Student: The target is a bacterial integrase, possibly just one domain of it: MSFDPIAATESAKKVRALRKGKNYKKRTSKLEPFRAEIAKMYTSGASLELIALHLETKHKQYAARSTILRYLHSIGVTRHG

The starting binder is a nanobody: QVQLQESGGGLVQAGGSLRVSCAASGRTSRIYTMAWFRQAPGKEREFLAAMDAVGEATYGDSVRGRFTISRDYAKNSVDLQLDGLRPEDTAVYYCAAALGYLERFGPERFDYWGQGTQVTVSS

Predicted starting complex, target first:
């Protein structure tokens, strides 16, 4: 298993050259309640479309594939292939 | 449209093992549940196992502990490992797929079916 530990750093990407003050705005995503589930599905090879279908069907949560992908990247989850 | 093709059936002696496989093709990105059923001559189609989009497996009571389902989401395939085979396991084994979430696994709940693969267990 490709191991990329999920830390509580959902905003690990920095806003380049725009950081002001000491506090990052904590990223609050509508997908956060489903973090572990989405990450597991993605790393197991599920398509973004299947993840979107699952969220809508089981959780009544609507998210576009691009939104799901951006969320996964924001929490440090990636997939090779 | 989704097409399902089973393989891996054959003749095996009692107590033996066999792995049947199912490959899905076509518009597969929305297949929520994949499942295995079997049908012996003169009997109704029997639910064996299913695996949903999140990796949750459900097994029919008659095969619990002997059969193991696995699913490859990237290849859109589902396998059933058949261990401890008995003559009463002789049947045509069918792959099925559903586009929606299922709480119950009657055959009528599945949208797509394969042609089946014969498994024959000799005593």
């Amino acid at each position: 298993m490709s191991f990329d530990p999920i830390a509580a750093t959902e905003s690990a990407k920095k806003v380049r050259a725009l950081r002001k003050g000491k506090n990052y705005k904590k990223r609050t995503s509508k997908l956060e309640p489903f973090r572990a589930e989405i990450a597991k599905m993605y790393t197991s090879g599920a398509s973004l479309e299947l993840i979107a279908l699952h969220l809508e069907t089981k959780h009544k949560q609507y998210a576009a594939r691009s939104t799901i992908l951006r969320y996964l990247h924001s929490i440090g989850v990636t997939r090779h292939g | 449209q989704v097409q399902l093709q089973e393989s891996g059936g054959g003749l095996v002696q009692a107590g033996g093992s066999l792995r049947v496989s199912c490959a899905a093709s076509g518009r597969t990105s929305r297949i929520y549940t994949m499942a295995w059923f079997r049908q012996a001559p003169g009997k109704e189609r029997e639910f064996l196992a299913a695996m949903d989009a999140v990796g949750e497996a459900t097994y029919g009571d008659s095969v619990r502990g002997r059969f193991t389902i696995s699913r490859d989401y990237a290849k859109n395939s589902v396998d059933l490992q058949l261990d401890g085979l008995r003559p009463e396991d002789t049947a045509v084994y069918y792959c099925a797929a559903a586009l929606g979430y299922l709480e119950r696994f009657g055959p009528e709940r599945f949208d797509y079916w394969g042609q089946g693969t014969q498994v024959t267990v000799s005593s």

How does it sit on the target?

Tutor: All structures and binding effects here come from computation, not measurement. Numbering is sequential along each chain, with no antibody scheme.

In the binder's CDR1 loop, S29 hydrogen-bonds to target E49, R30 forms a salt bridge with E49 and lies against L53, and Y32 rests on target L53 and H54, hydrogen-bonding to the latter. In CDR2, A53 meets target L50, while V54 touches target M41 and H54 and makes a backbone hydrogen bond to K40. Framework Y73 covers target G45 and L50, and Y101 in CDR3 leans on target T57 and K58.

Student: Does the binder mutant with S29N, Y32H and G100R hold on to the target more tightly?

Tutor: The prediction is yes, and it becomes the reference, the design to build on and compare against. N29 and H32 keep the hydrogen bonds to target E49 and H54, though H32 gives up L53. R100 reaches target T57 where glycine had no steady contact, and binder Y101 gains a backbone hydrogen bond to T57. No single mutation can take the credit.

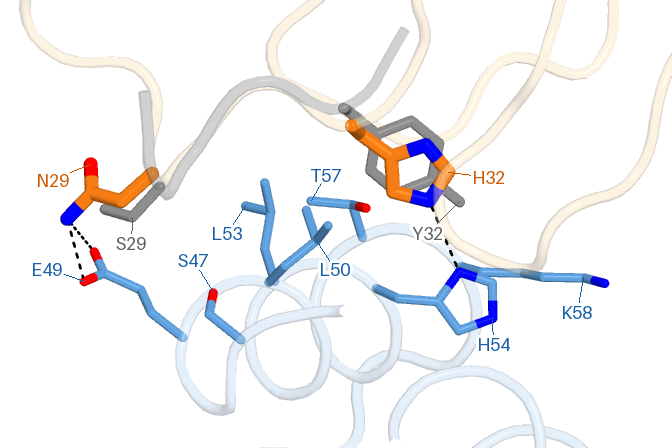
Y32H and S29N near target E49, L53 and H54, with old side chains gray, new ones orange and target residues blue. Only one of the repeated predictions is pictured each time, with dashes for its possible hydrogen bonds; the text counts only contacts that most of the models share.

Student: In what direction, if any, would R30E move binding?

Tutor: Downward, as modelled. The salt bridge to target E49 and the packing against L53 go, as does binder N29's hydrogen bond. Glutamate puts a negative charge beside E49, so repulsion is a likely cause.

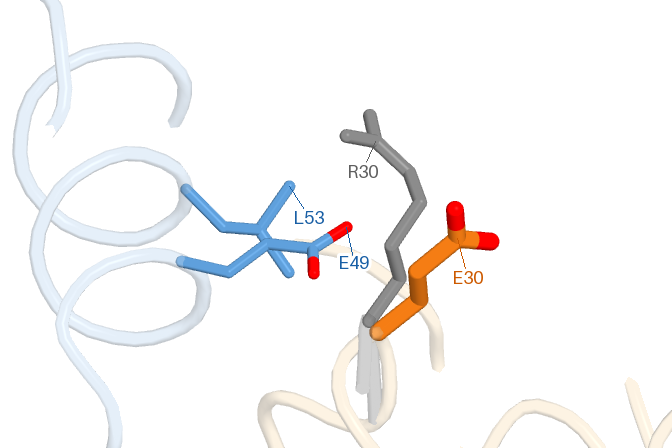
R30E beside target E49 and L53.

Student: Suppose N29S, R30G and H32Y were introduced. What would happen to binding?

Tutor: It is predicted to weaken greatly, with no reliable placement on the target. The old residues touch target E49, L53 and H54. Glycine removes a side chain and may loosen the loop, but its effect can't be separated from the two reversions.

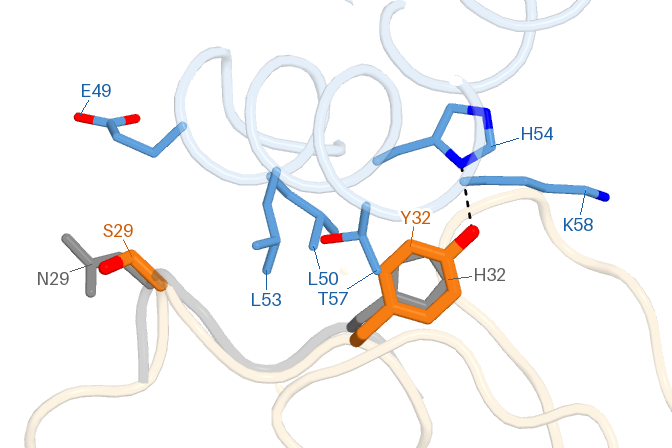
H32Y and N29S near target E49, L53 and H54.

Student: Does the mutant with I31F, V54L and R100S grip more tightly?

Tutor: Seemingly not; its predicted grip loosens. F31 only grazes target L50, as isoleucine does, and S100 still meets target T57. L54 keeps target M41 and H54, adding E37 and a backbone hydrogen bond to K40. These contacts neither explain the loss nor single out a mutation.

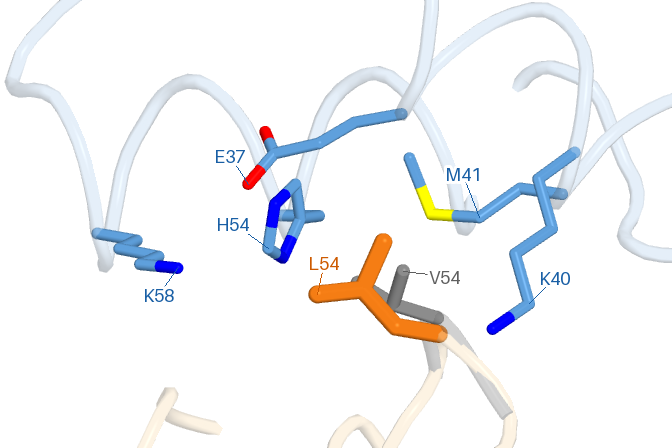
V54L among target E37, K40, M41 and H54.

Student: Which way, if any, would H32T move binding?

Tutor: Sharply downward in the prediction. Histidine lies against target H54 and hydrogen-bonds to it, whereas the mutant can't be placed with confidence. Threonine is short and branched, and probably can't reproduce that fit.

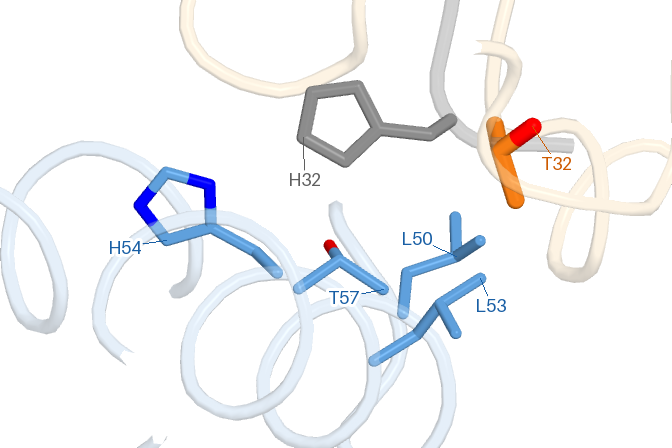
H32T near target L50, L53, H54 and T57.

Student: Suppose N29P were introduced. What would happen?

Tutor: Binding is expected to improve, and this is the new reference. Proline still rests against target E49, although both N29's hydrogen bond and binder R30's salt bridge to it disappear. Proline restricts the backbone, so it may hold CDR1 in a shape worth more than those polar contacts.

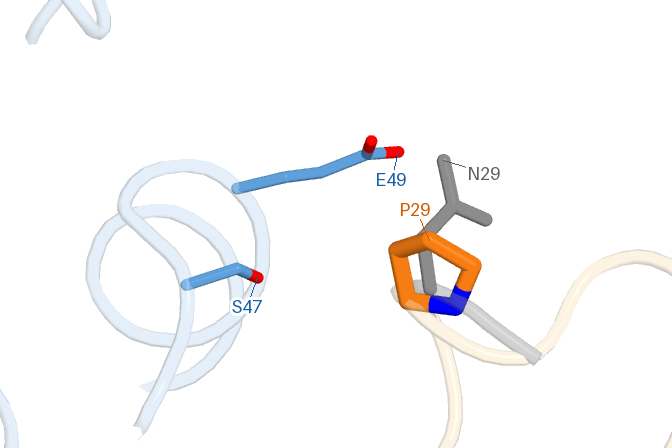
N29P beside target S47 and E49.

Student: Does the R100L mutant hold on more tightly?

Tutor: Seemingly not; its computed grip is far looser. Leucine touches target T57 as arginine does. Binder V54 gains a backbone hydrogen bond to target K40, while P29 comes away from target E49. That hardly accounts for so large a drop, but touching T57 is apparently not enough.

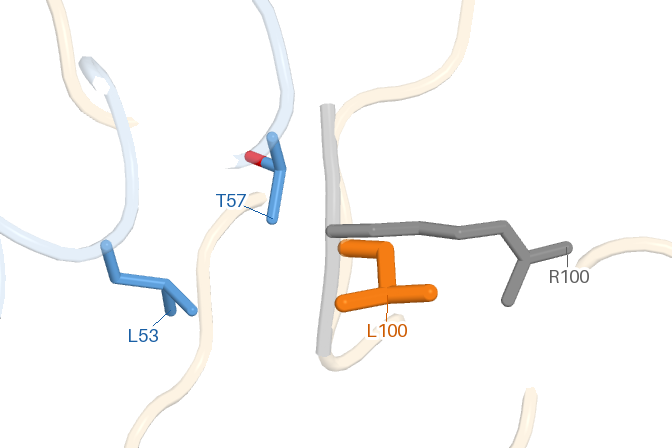
R100L beside target L53 and T57.

Student: In what direction, if any, would I31F alone move binding?

Tutor: Steeply downward, by prediction. Isoleucine skims target L50 and L53, and phenylalanine only L50. Binder P29 loses target E49, while R30 picks it up and V54 reaches target E37. The bulky ring may disturb CDR1 without adding useful contact of its own.

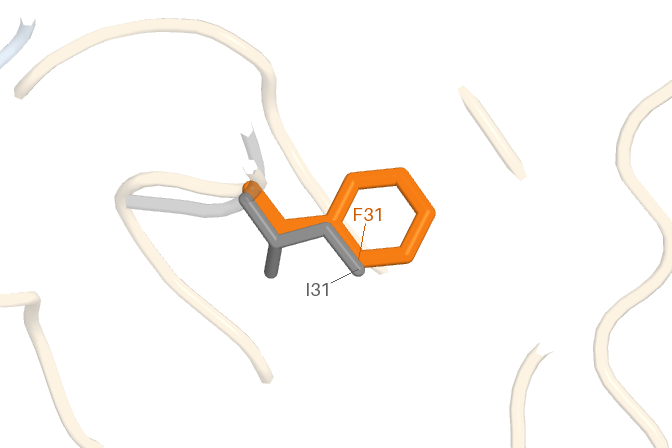
I31F, with no target residue close enough to be drawn.

Student: Suppose the binder carried H32Q. What then?

Tutor: Modelled binding weakens greatly, and no dependable bound arrangement emerges. Glutamine can form hydrogen bonds too, which suggests that the shape of histidine's ring against target H54 matters as well as its polarity.

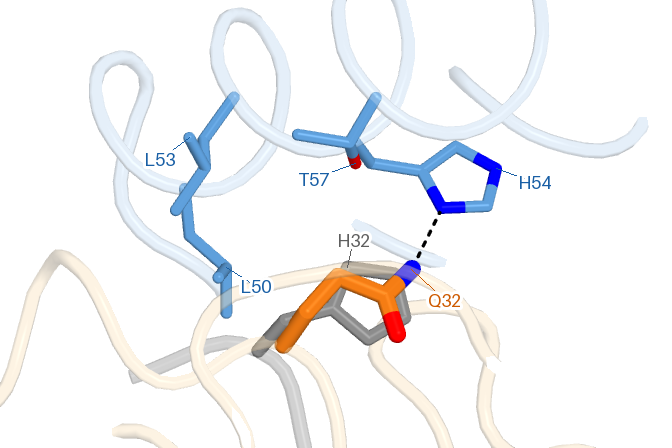
H32Q near target L50, L53, H54 and T57.

Student: Does the P29R mutant bind more tightly?

Tutor: No, it is predicted to bind less well. Arginine keeps proline's contact with target E49 and adds a salt bridge, and binder R30 regains its own. Binder V54 gains target E37, but Y73 loses target L50. Pairing more charges with E49 may not repay the loss of proline's stiffness.

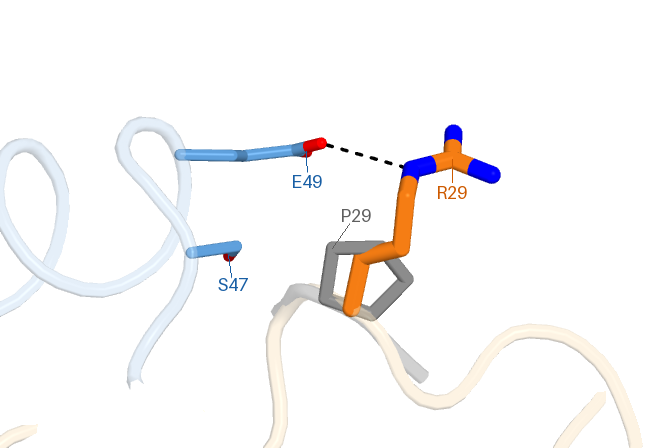
P29R beside target S47 and E49.

Student: Where, if anywhere, would Y101I take binding?

Tutor: Far downward, as computed. Tyrosine lies against target T57 and K58, with its backbone hydrogen-bonded to T57, while the mutant's position on the target is uncertain. A shorter, branched side chain probably can't replace that broad aromatic surface.

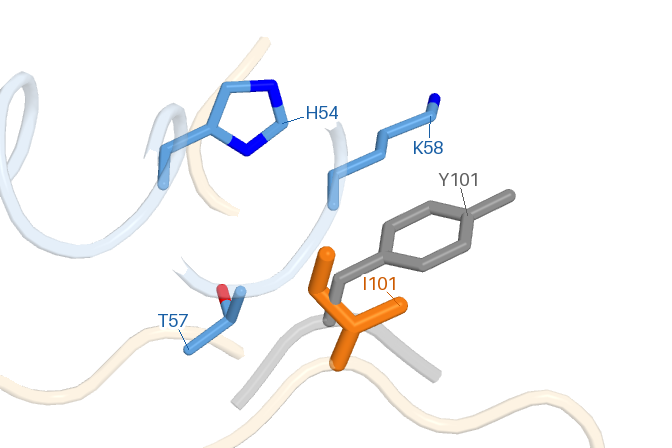
Y101I near target H54, T57 and K58.

Student: Suppose E56K were introduced. What would happen to binding?

Tutor: Little change is predicted, so the reference stays. In the reference, binder E56 forms a salt bridge with target K40, whereas lysine finds no lasting partner. Binder V54 gains a backbone hydrogen bond to K40, and R30 leaves target L53. The salt bridge looks dispensable.

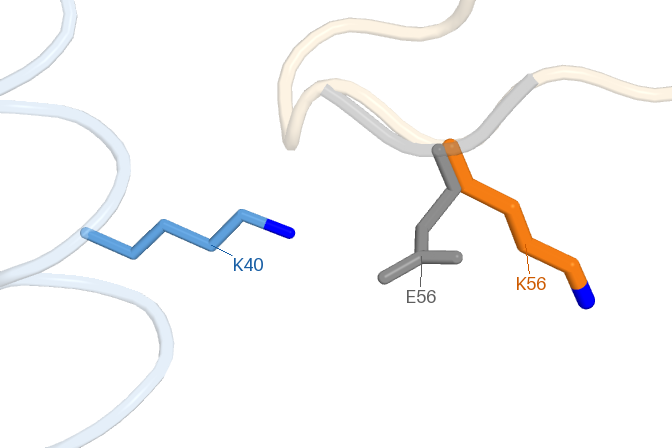
E56K beside target K40.

Student: Does the mutant with H32R, L99Y and Y101R hold on more tightly?

Tutor: Seemingly not; its modelled grip loosens drastically, and it has no trustworthy fit. L99 only brushes target L53 and T57, but H32 and Y101 engage target H54, T57 and K58. Replacing both rings with long, charged chains is plausibly costly, though each mutation's share is unknown.

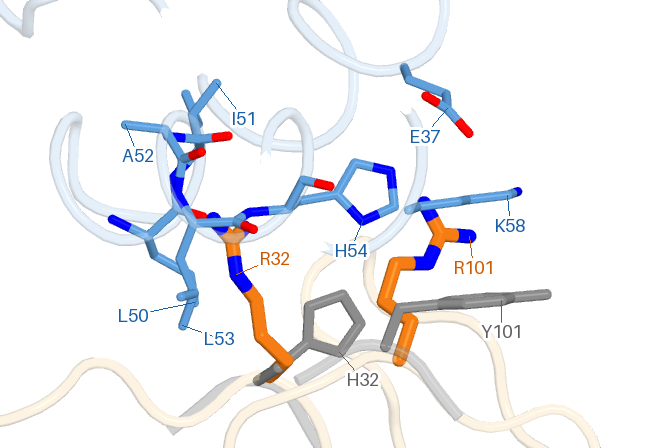
Y101R and H32R, with the mutant laid onto the earlier design's pose, near target L53, H54 and K58.

Student: In what direction, if any, would I31P move binding?

Tutor: Downward, according to the prediction. Proline keeps the faint contact with target L50 but not L53, and binder R30 also loses L53. A backbone constraint that seems to suit position 29 may misplace the loop here.

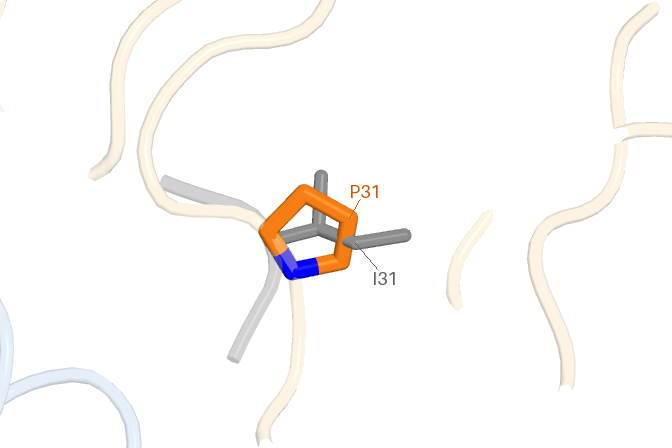
I31P, with no target residue near enough to appear.

Student: Suppose G55A were introduced. What would follow?

Tutor: Predicted binding improves, making this the reference. Glycine has no steady contact, while alanine lightly touches target K40 and S44. Binder V54 gains target E37, and Y73 gains S44. The added methyl may steady CDR2 and help nearby residues settle.

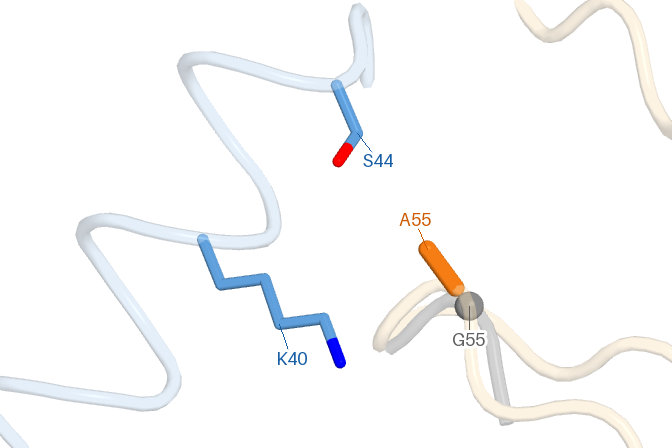
G55A beside target K40 and S44.

Student: Does the E56D mutant grip more tightly?

Tutor: Seemingly not; its computed grip stays similar, and E56 is retained. The shorter aspartate still makes the salt bridge to target K40, while binder Y73 loses target A46 at no evident cost.

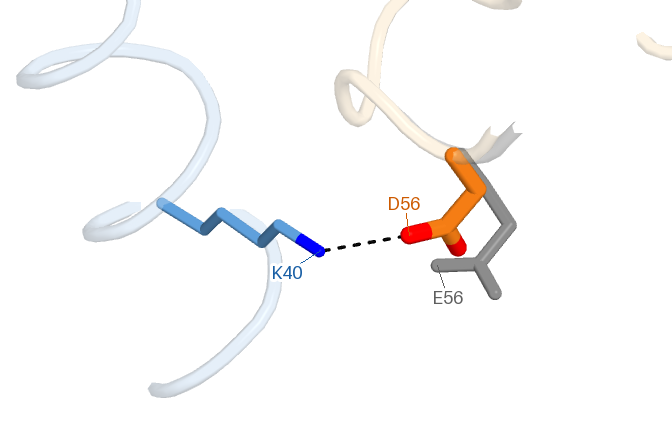
E56D beside target K40.

Student: Which way, if any, would L99M move binding?

Tutor: It is expected to stay about level, so L99 remains. Leucine grazes target L53 and T57, and methionine only L53. Exchanging similar hydrophobic side chains at the edge of the interface probably matters little.

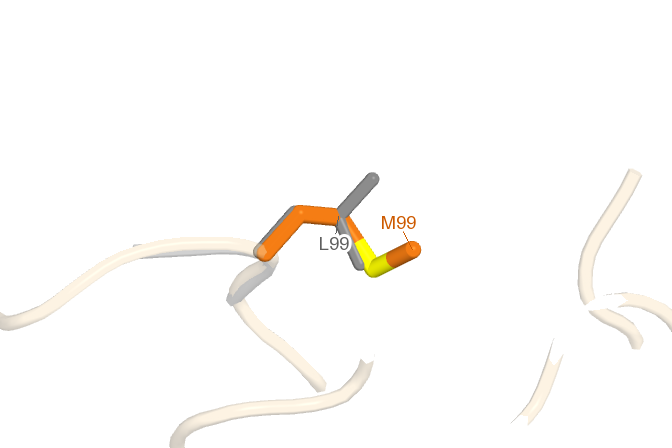
L99M, with no target residue close enough to be drawn.

Student: Which design is best overall?

Tutor: The one carrying S29P, Y32H, G55A and G100R, predicted to bind far better than the start, with a confidently modelled interface: QVQLQESGGGLVQAGGSLRVSCAASGRTPRIHTMAWFRQAPGKEREFLAAMDAVAEATYGDSVRGRFTISRDYAKNSVDLQLDGLRPEDTAVYYCAAALRYLERFGPERFDYWGQGTQVTVSS

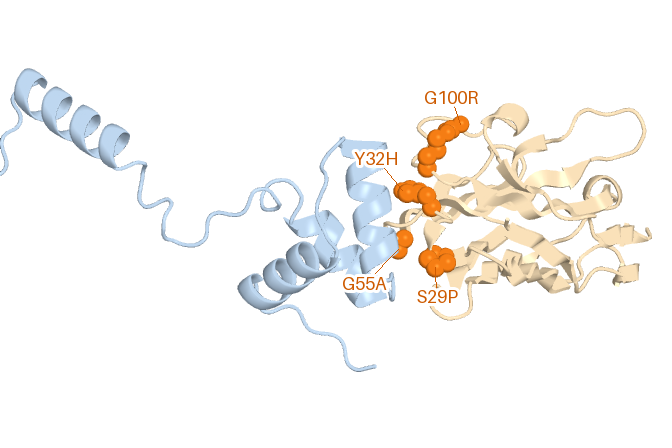
The whole final complex, with the target pale blue, the binder pale orange and side chains that differ from the start as orange spheres.

Student: So what does this target want from a binder?

Tutor: The predictions favor a close fit to its mostly helical surface. The clearest preferences are binder H32, packed and hydrogen-bonded to target H54, aromatic Y101 against target T57 and K58, and arginine over leucine at position 100, beside T57. They also favor rigid P29 by target E49, R30 along target L53, and a small alanine at 55. Binder A53, V54 and Y73 supply further packing around target M41 and L50, though none is varied alone.

They argue against an acidic residue at binder position 30, giving up the rings at 32 or 101, and phenylalanine or proline in place of I31, despite its slight contact. Positions 56 and 99 tolerate the mutations tried, and extra salt bridges to target E49 are no guarantee of better predicted binding.